# Editing a minibinder for the ribonuclease P protein

The target is the protein component of ribonuclease P, the enzyme that trims precursor tRNAs, from an Armatimonadota bacterium. The site combines a helix rich in arginine and lysine, an exposed strand edge and nearby hydrophobic side chains. Every structure and binding effect described here is predicted by computation, not measured.

Target sequence: MLPRQERLTRPGAFRAIVGRGRAYRGRYLTLHLLPRGCGPSRVGVSAGKKVGGAVQRNRAKRLLREAFRALRVRLRGPYDLVLVARPDTAAAGLAPVRAEMAALLARAHALNGELRERA

Starting binder, 69 residues: MKEYEKEFLDYIEEVEKENPGFTEKYKKEVEELKDDYVESFEDGFELIYKENVKDIKEAVEELVEKLKQ

Backbone model:
């Protein structure tokens, strides 16, 4: 697995999104969003040591991915997004995290209004 | 069966071989981490998948340490 070459030449992409994108901070996550010129939207999730041990960090990341998957169809896009877990992410559960993520995306004007109504 | 799913399960077989009882005790966690592993290779989620795979292996290692007490 590790010698899978530099398929992951994306440390710079992560830093570019966090550095040059817009940040929207919530209680359960920080959203970093950068418009993309072409291709599908891409998402990365991150959880730092303040979230907890490795099991807890993976739980937080799993929760963010599940919430994002529910909202992906509504993205105006395309975007590069980074979703950063906060210490309270895992304890909140899916529904509050999804609601906050939707609110942050709405603040970023990143959601399709018509599809949101009917979906 | 997905090729990534088999790849993860092969890894878990090695962990079980070295740590008897692991998969039975952590059956739920293994299933969840399997799904996380497979998802790391889906379109749109691969932005930092190498870090995701590393974090998944660290979680397995953390559970192994808990098994050993």
């Amino acid at each position: 697995m590790l010698p899978r070459q530099e398929r992951l030449t994306r440390p710079g992409a992560f830093r570019a999104i966090v550095g040059r994108g817009r940040a929207y901070r919530g209680r359960y996550l920080t959203l970093h969003l950068l418009p993309r010129g072409c291709g599908p939207s891409r998402v990365g999730v991150s959880a730092g040591k303040k979230v907890g041990g490795a099991v807890q960090r993976n739980r937080a990341k799993r929760l963010l991915r599940e919430a994002f998957r529910a909202l992906r169809v509504r993205l105006r896009g395309p975007y590069d997004l980074v979703l950063v877990a906060r210490p309270d992410t895992a304890a909140a559960g899916l529904a509050p995290v999804r609601a906050e993520m939707a609110a942050l995306l709405a603040r970023a004007h990143a959601l399709n209004g018509e599809l949101r109504e009917r979906a | 069966m997905k090729e990534y799913e088999k790849e993860f399960l092969d890894y878990i077989e090695e962990v079980e071989k070295e740590n008897p009882g692991f998969t039975e005790k952590y059956k739920k966690e293994v299933e969840e981490l399997k799904d996380d592993y497979v998802e790391s290779f889906e379109d749109g989620f691969e932005l930092i998948y190498k870090e995701n795979v590393k974090d998944i292996k660290e979680a397995v290692e953390e559970l192994v340490e808990k098994l050993k007490q």

The binder meets the site with its second and third helices and the loop between them. Each trial edits the working design, meaning the best binder so far.

## Trial 1

Phenylalanine goes in place of Glu39, and alanine in place of Leu47. Glu39 rests on target Arg65 and pairs with Arg69, while Leu47 lies along the target strand from Arg42 to Gly44.

The modelled interface deteriorates sharply, leaving no reliable pose. Lost strand packing may be responsible, though the two edits cannot be separated.

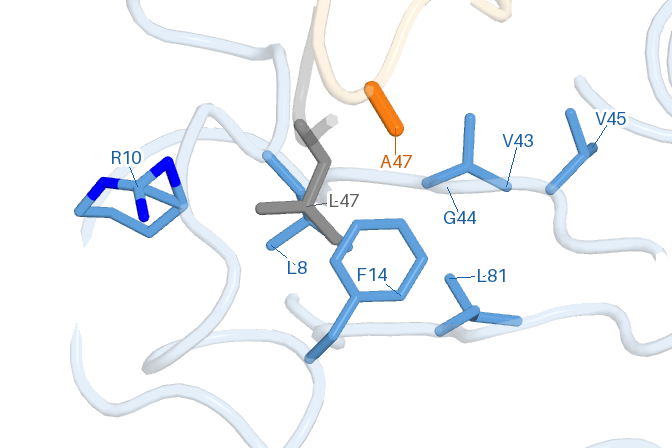
Alanine (orange) in place of Leu47 (gray), with target residues in blue, including Phe14, Val43 and Gly44. The close-ups each come from a single predicted structure, whose polar contacts are dashed; the text counts only contacts that most of the models share.

## Trial 2

The only edit is phenylalanine in place of Glu7, a first-helix residue with no consistent target contact.

The result is a large deterioration, and the binder cannot be placed with confidence. The contacts do not explain why.

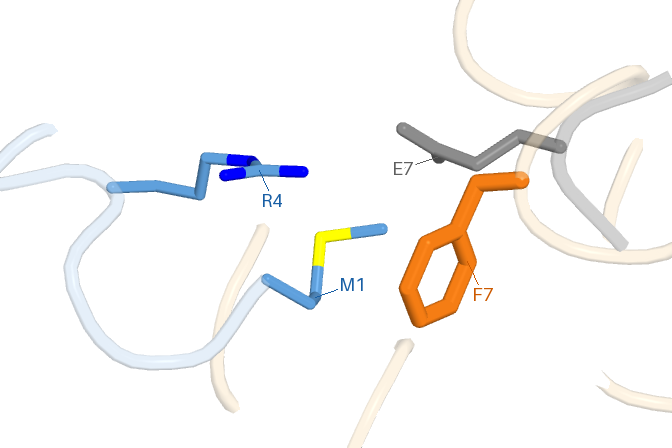
Phenylalanine in place of Glu7, overlaid on the earlier pose beside target Met1 and Arg4.

## Trial 3

This trial puts glutamine in place of Glu39, glycine in place of Ile56 and methionine in place of Lys57. Glu39 forms a salt bridge with target Arg69, Ile56 grazes target Asn58, and Lys57 has no regular partner.

The modelled interface deteriorates badly, and no dependable pose emerges. Glycine may loosen the third helix, since its flexibility makes helix formation costly, but the other edits could contribute.

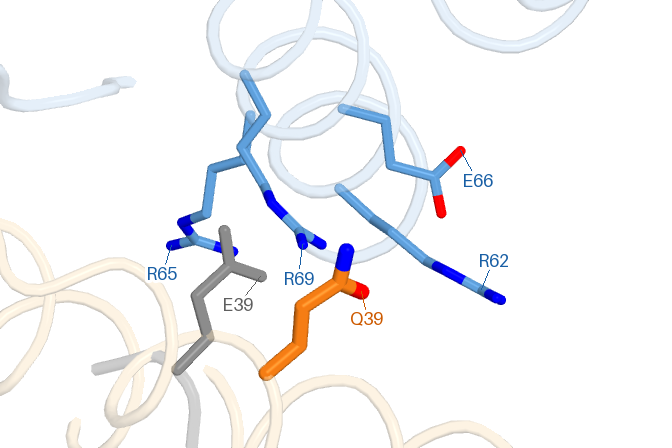
Glutamine in place of Glu39, near target Arg62, Arg65, Glu66 and Arg69.

## Trial 4

Aspartate comes in place of Glu7, which has no stable contact, and tryptophan in place of Leu33, which leans on target Asn58.

A steep deterioration follows, with the binder's position uncertain. Tryptophan may be too bulky here, although trial 2 shows that position 7 can matter alone.

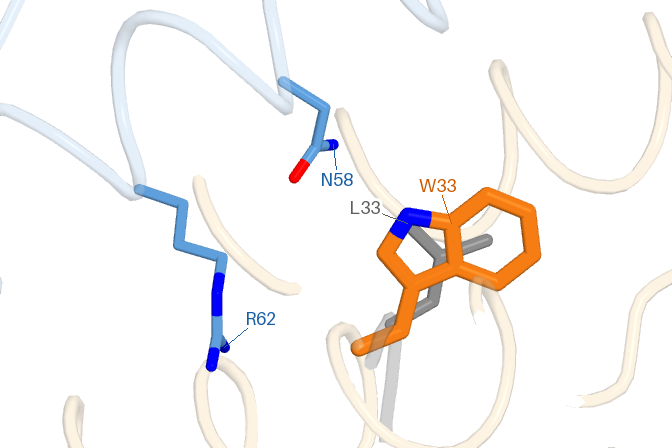
Tryptophan in place of Leu33, beside target Asn58 and Arg62.

## Trial 5

Here tryptophan stands in place of Glu62. The glutamate nestles against target Gly53, Ala54 and Val55, hydrogen bonding to the backbone of the last two.

The modelled interface deteriorates greatly and has no settled arrangement. A carboxylate suits the exposed backbone NH groups at the start of a helix, and tryptophan probably cannot supply that cap.

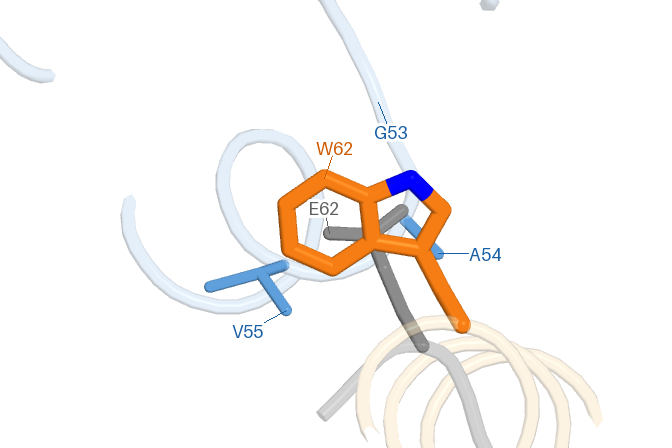
Tryptophan in place of Glu62, with target Gly53, Ala54 and Val55.

## Trial 6

The edits are lysine in place of Glu7 and tyrosine in place of Asp36. Glu7 has no regular partner, whereas Asp36 bridges target Arg62 and Arg65.

Together they make the modelled interface deteriorate severely, without a trustworthy pose. Both make the binder less negative, which likely suits this basic site poorly.

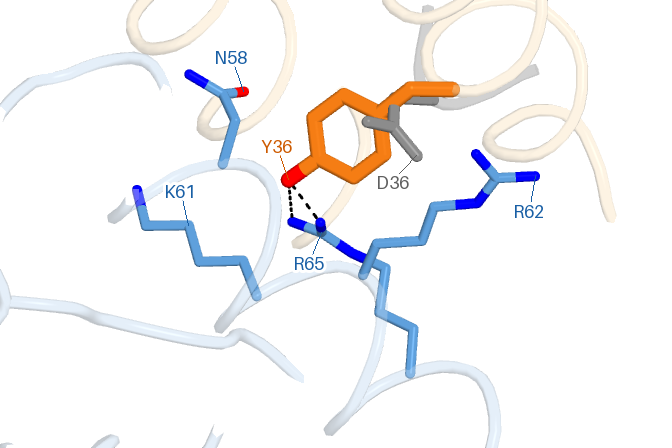
Tyrosine in place of Asp36, among target Asn58, Lys61, Arg62 and Arg65.

## Trial 7

The third helix takes glutamine in place of Glu51, arginine in place of Glu58 and threonine in place of Ala59. Glu51 brushes target Lys61, Glu58 pairs with target Arg57, and Ala59 fits against target Ala54 and Val55.

The deterioration is large, and no clear pose remains. Repulsion between the arginines and crowding by threonine are both plausible causes.

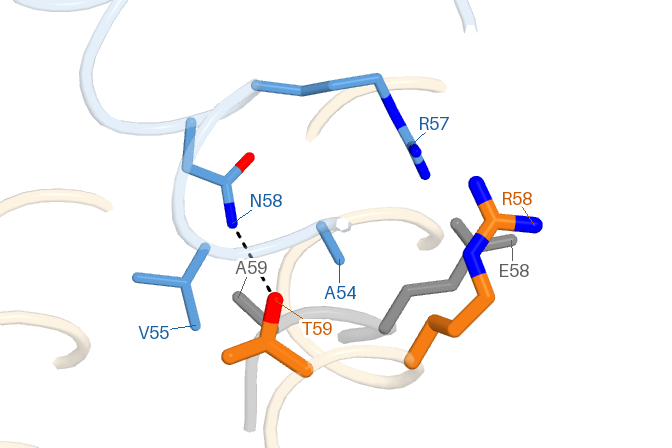
Threonine in place of Ala59 and arginine in place of Glu58, near target Ala54, Val55 and Arg57.

## Trial 8

Aspartate goes in place of Glu46, and asparagine in place of Tyr49. Glu46 only skims target Leu8, Arg10 and Val43, while Tyr49 rests on target Arg7 and Leu8.

The modelled interface improves, and both edits enter the working design. Asp46 now lies against target Arg10, making a salt bridge and a hydrogen bond from its own backbone. Asn49 touches the same arginine. The shorter acid may position its charge better, though neither edit is tested alone.

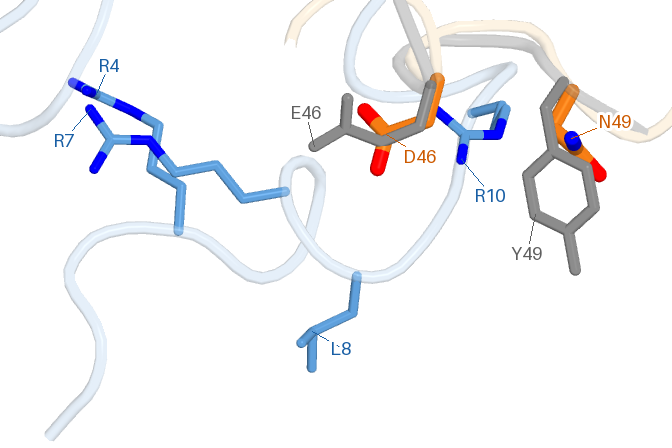
Aspartate in place of Glu46 and asparagine in place of Tyr49, with target Arg7, Leu8 and Arg10.

## Trial 9

This variant has phenylalanine in place of Leu47, methionine in place of Ile56 and glycine in place of Glu62. Leu47 covers the target strand, Ile56 lightly meets target Asn58, and Glu62 caps the target helix.

The modelled interface deteriorates heavily, with no convincing placement. As in trial 5, the cap is removed, which could be enough to explain it.

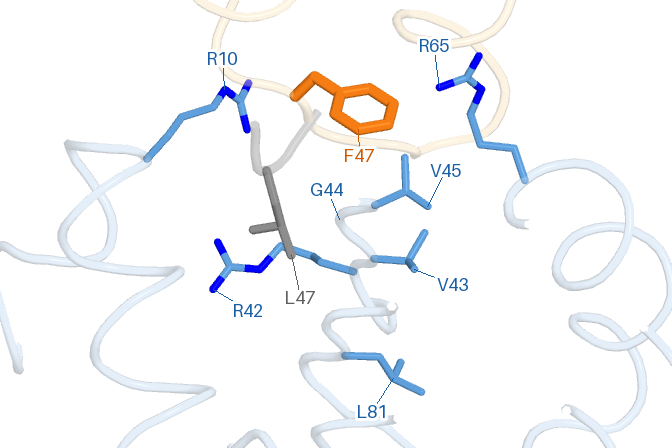
Phenylalanine in place of Leu47, overlaid on the earlier pose near target Arg42, Val43 and Gly44.

## Trial 10

Alanine comes in place of Glu39, glutamate in place of Lys50 and leucine in place of Lys66. Glu39 pairs with target Arg69, and neither lysine has a lasting contact.

With these edits the modelled interface improves, so the working design takes all three. Ala39 just grazes target Arg65 and Arg69, Glu50 settles against target Leu8, and Leu66 has no steady partner. Elsewhere, binder Glu3 and Glu7 gain salt bridges to target Arg7, and binder Tyr37 meets target Pro3, while binder Leu47 loses touch with target Gly44.

A more negative binder may sit better against the target's basic N-terminal stretch. The salt bridge from position 39 is evidently dispensable in this combination.

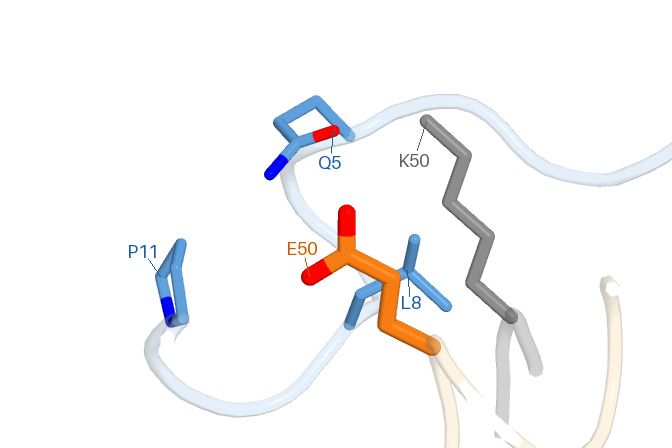
Glutamate in place of Lys50, beside target Gln5, Leu8 and Pro11.

## Trial 11

The edits are methionine in place of Tyr37, glutamate in place of Asp46 and glycine in place of Ala59. Tyr37 lies on target Leu2 and Pro3, the Asp46 backbone now hydrogen bonds to target Thr9, and Ala59 contacts target Ala54 and Val55.

The modelled interface deteriorates sharply, and the pose becomes unreliable. Reduced packing, a more flexible helix or the partial reversal of trial 8 could each be responsible.

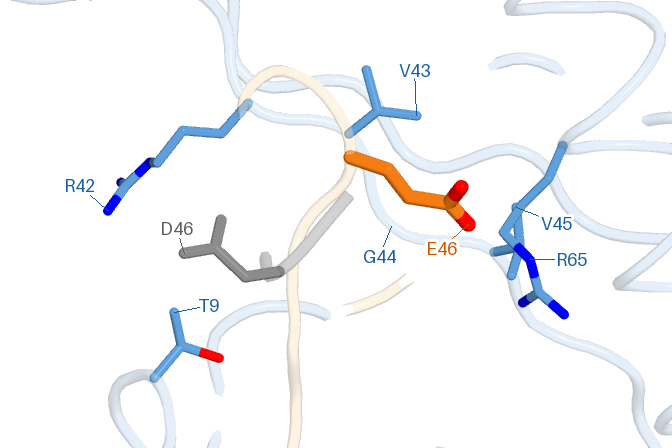
Glutamate in place of Asp46, overlaid on the earlier pose near target Thr9, Arg42 and Val43.

## Trial 12

Valine goes in place of both Glu7 and Glu50, with tyrosine in place of Asn52. Glu7 pairs with target Arg7, Glu50 touches target Leu8, and Asn52 hydrogen bonds to target Lys61.

A severe deterioration leaves the binder without a definite position. Losing two acids probably costs electrostatic attraction, and tyrosine may fit poorly beside target Lys61.

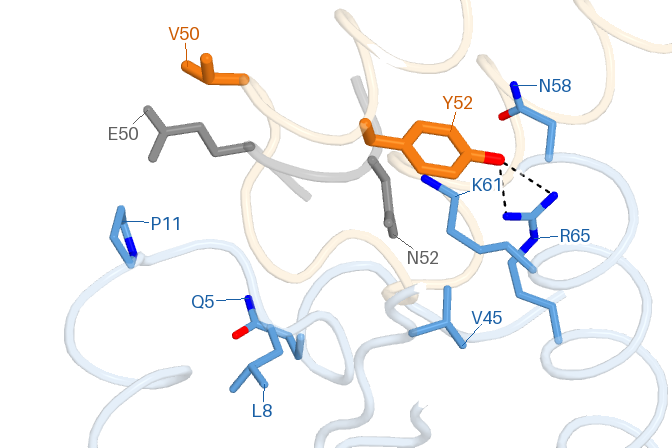
Tyrosine in place of Asn52 and valine in place of Glu50, with target Leu8, Lys61 and Arg65.

## Trial 13

The single edit is aspartate in place of Asn52, the hydrogen-bond partner of target Lys61.

The modelled interface improves, and Asp52 joins the working design. It forms salt bridges with both target Lys61 and Arg65. Binder Leu47 also reaches target Ala13, although binder Ile48, Asn49 and Asp55 give up some contact. The likely advantage is a negative charge between two positive groups, with almost no change in shape.

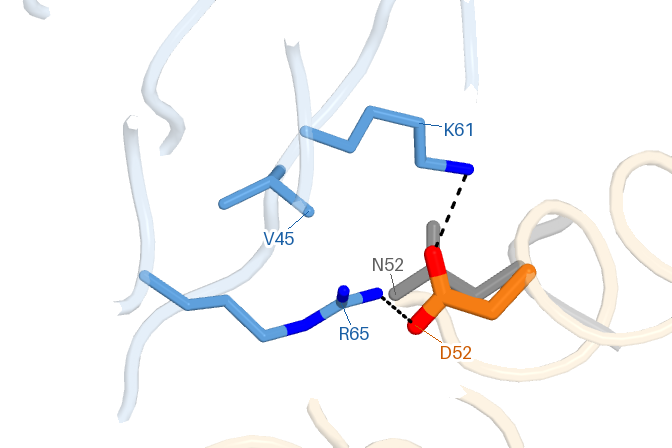
Aspartate in place of Asn52, near target Val45, Lys61 and Arg65.

## Trial 14

In the binder's loop, threonine stands in place of Gly44, whose backbone hydrogen bonds to that of target Val43.

The modelled interface deteriorates greatly. Thr44 keeps no steady contact, and binder Asp43, Leu47 and Glu51 lose their links to target Arg72, Ala13 and Ser46, respectively. Glycine probably permits a backbone shape or close approach that branched threonine cannot.

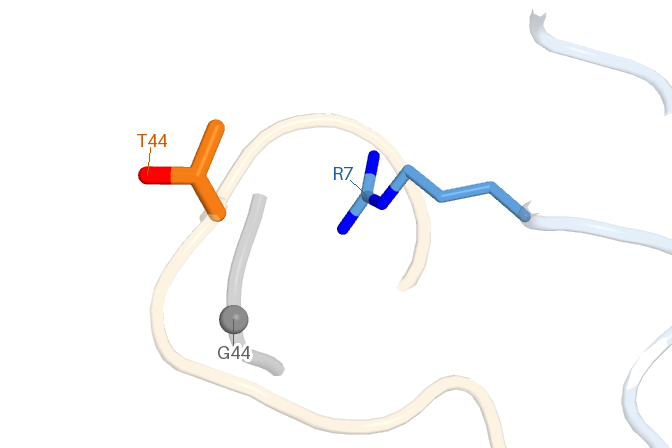
Threonine in place of binder Gly44, with target Arg7 and the old binder overlaid on the new pose.

## Trial 15

Asparagine comes in place of Ala59, whose methyl group tucks against target Ala54 and Val55.

This edit alone brings a large deterioration in the modelled interface. Asn59 still touches both residues, but binder Leu33, Glu50 and Glu62 lose their packing against target Asn58, Leu8 and Gly53, respectively. The larger, polar side chain may act as a wedge.

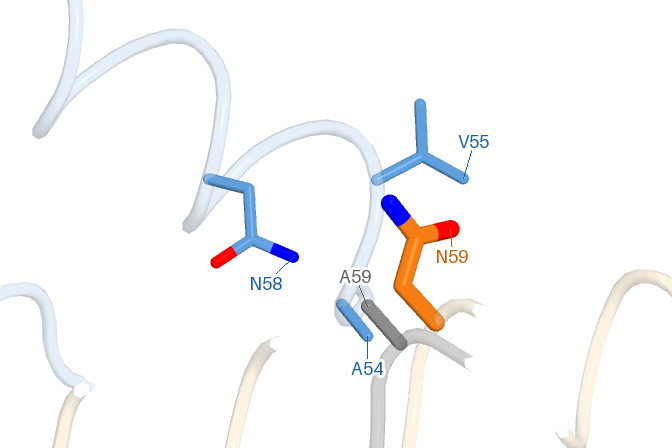
Asparagine in place of Ala59, beside target Ala54, Val55 and Asn58.

## Trial 16

Arginine goes in place of Glu7, and aspartate in place of Glu50. Glu7 rests on target Pro3 and pairs with target Arg7, while Glu50 contacts target Leu8.

The modelled interface deteriorates steeply. Neither new residue holds a contact, and the binder shifts, breaking links from its Asp36, Glu42 and Asp43 to target Arg65, Arg69 and Arg72. Charge reversal opposite target Arg7 is a likely cause, and aspartate may be too short to reach target Leu8.

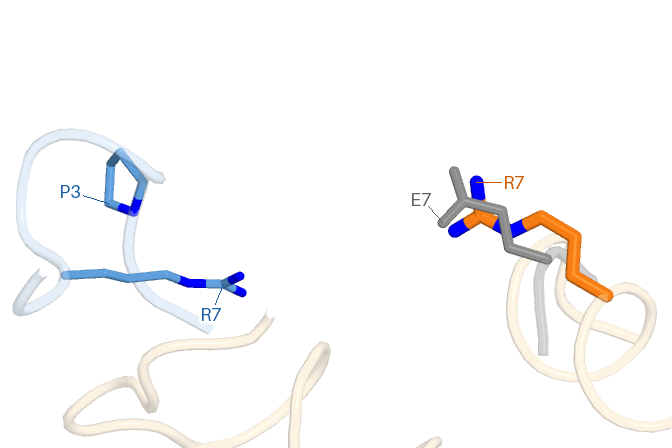
Arginine in place of binder Glu7, with target Pro3 and Arg7.

## What this target wants

The best design is the working design from trial 13, whose modelled interface is confidently predicted and far better than the starting one. It carries Ala39, Asp46, Asn49, Glu50, Asp52 and Leu66.

Final sequence: MKEYEKEFLDYIEEVEKENPGFTEKYKKEVEELKDDYVASFEDGFDLINEEDVKDIKEAVEELVELLKQ

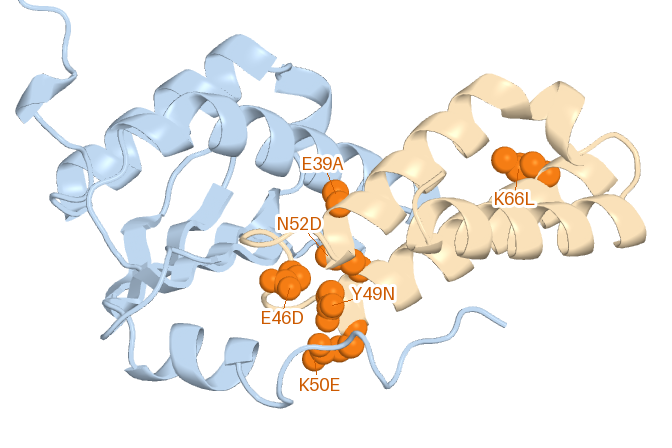
The final complex, with the target pale blue, the binder pale orange and side chains that differ from the start as orange spheres.

The predictions favor acids facing the target's basic residues. Binder Glu32, Asp36, Glu42, Asp52, Asp55 and Glu58 line the target helix from Arg57 to Arg69, Glu62 caps its start, and Glu3 and Glu7 meet target Arg7. Among the retained edits, only Asp52 shows its benefit in isolation.

The favored models also keep a hydrophobic center, with binder Phe45 against target Val43 and Phe68, and binder Leu47 and Ile48 over the strand and the neighboring helix. Where the chains come close, they prefer small residues: glycine at binder position 44 and alanine at 59.

The predictions argue against enlarging those two residues, removing the Glu62 cap or putting phenylalanine at binder position 7. Less certainly, since these edits come in groups, they also disfavor bulky aromatics at binder positions 33, 36 and 52, glycine within the third helix, and positive charges opposite the target's arginines.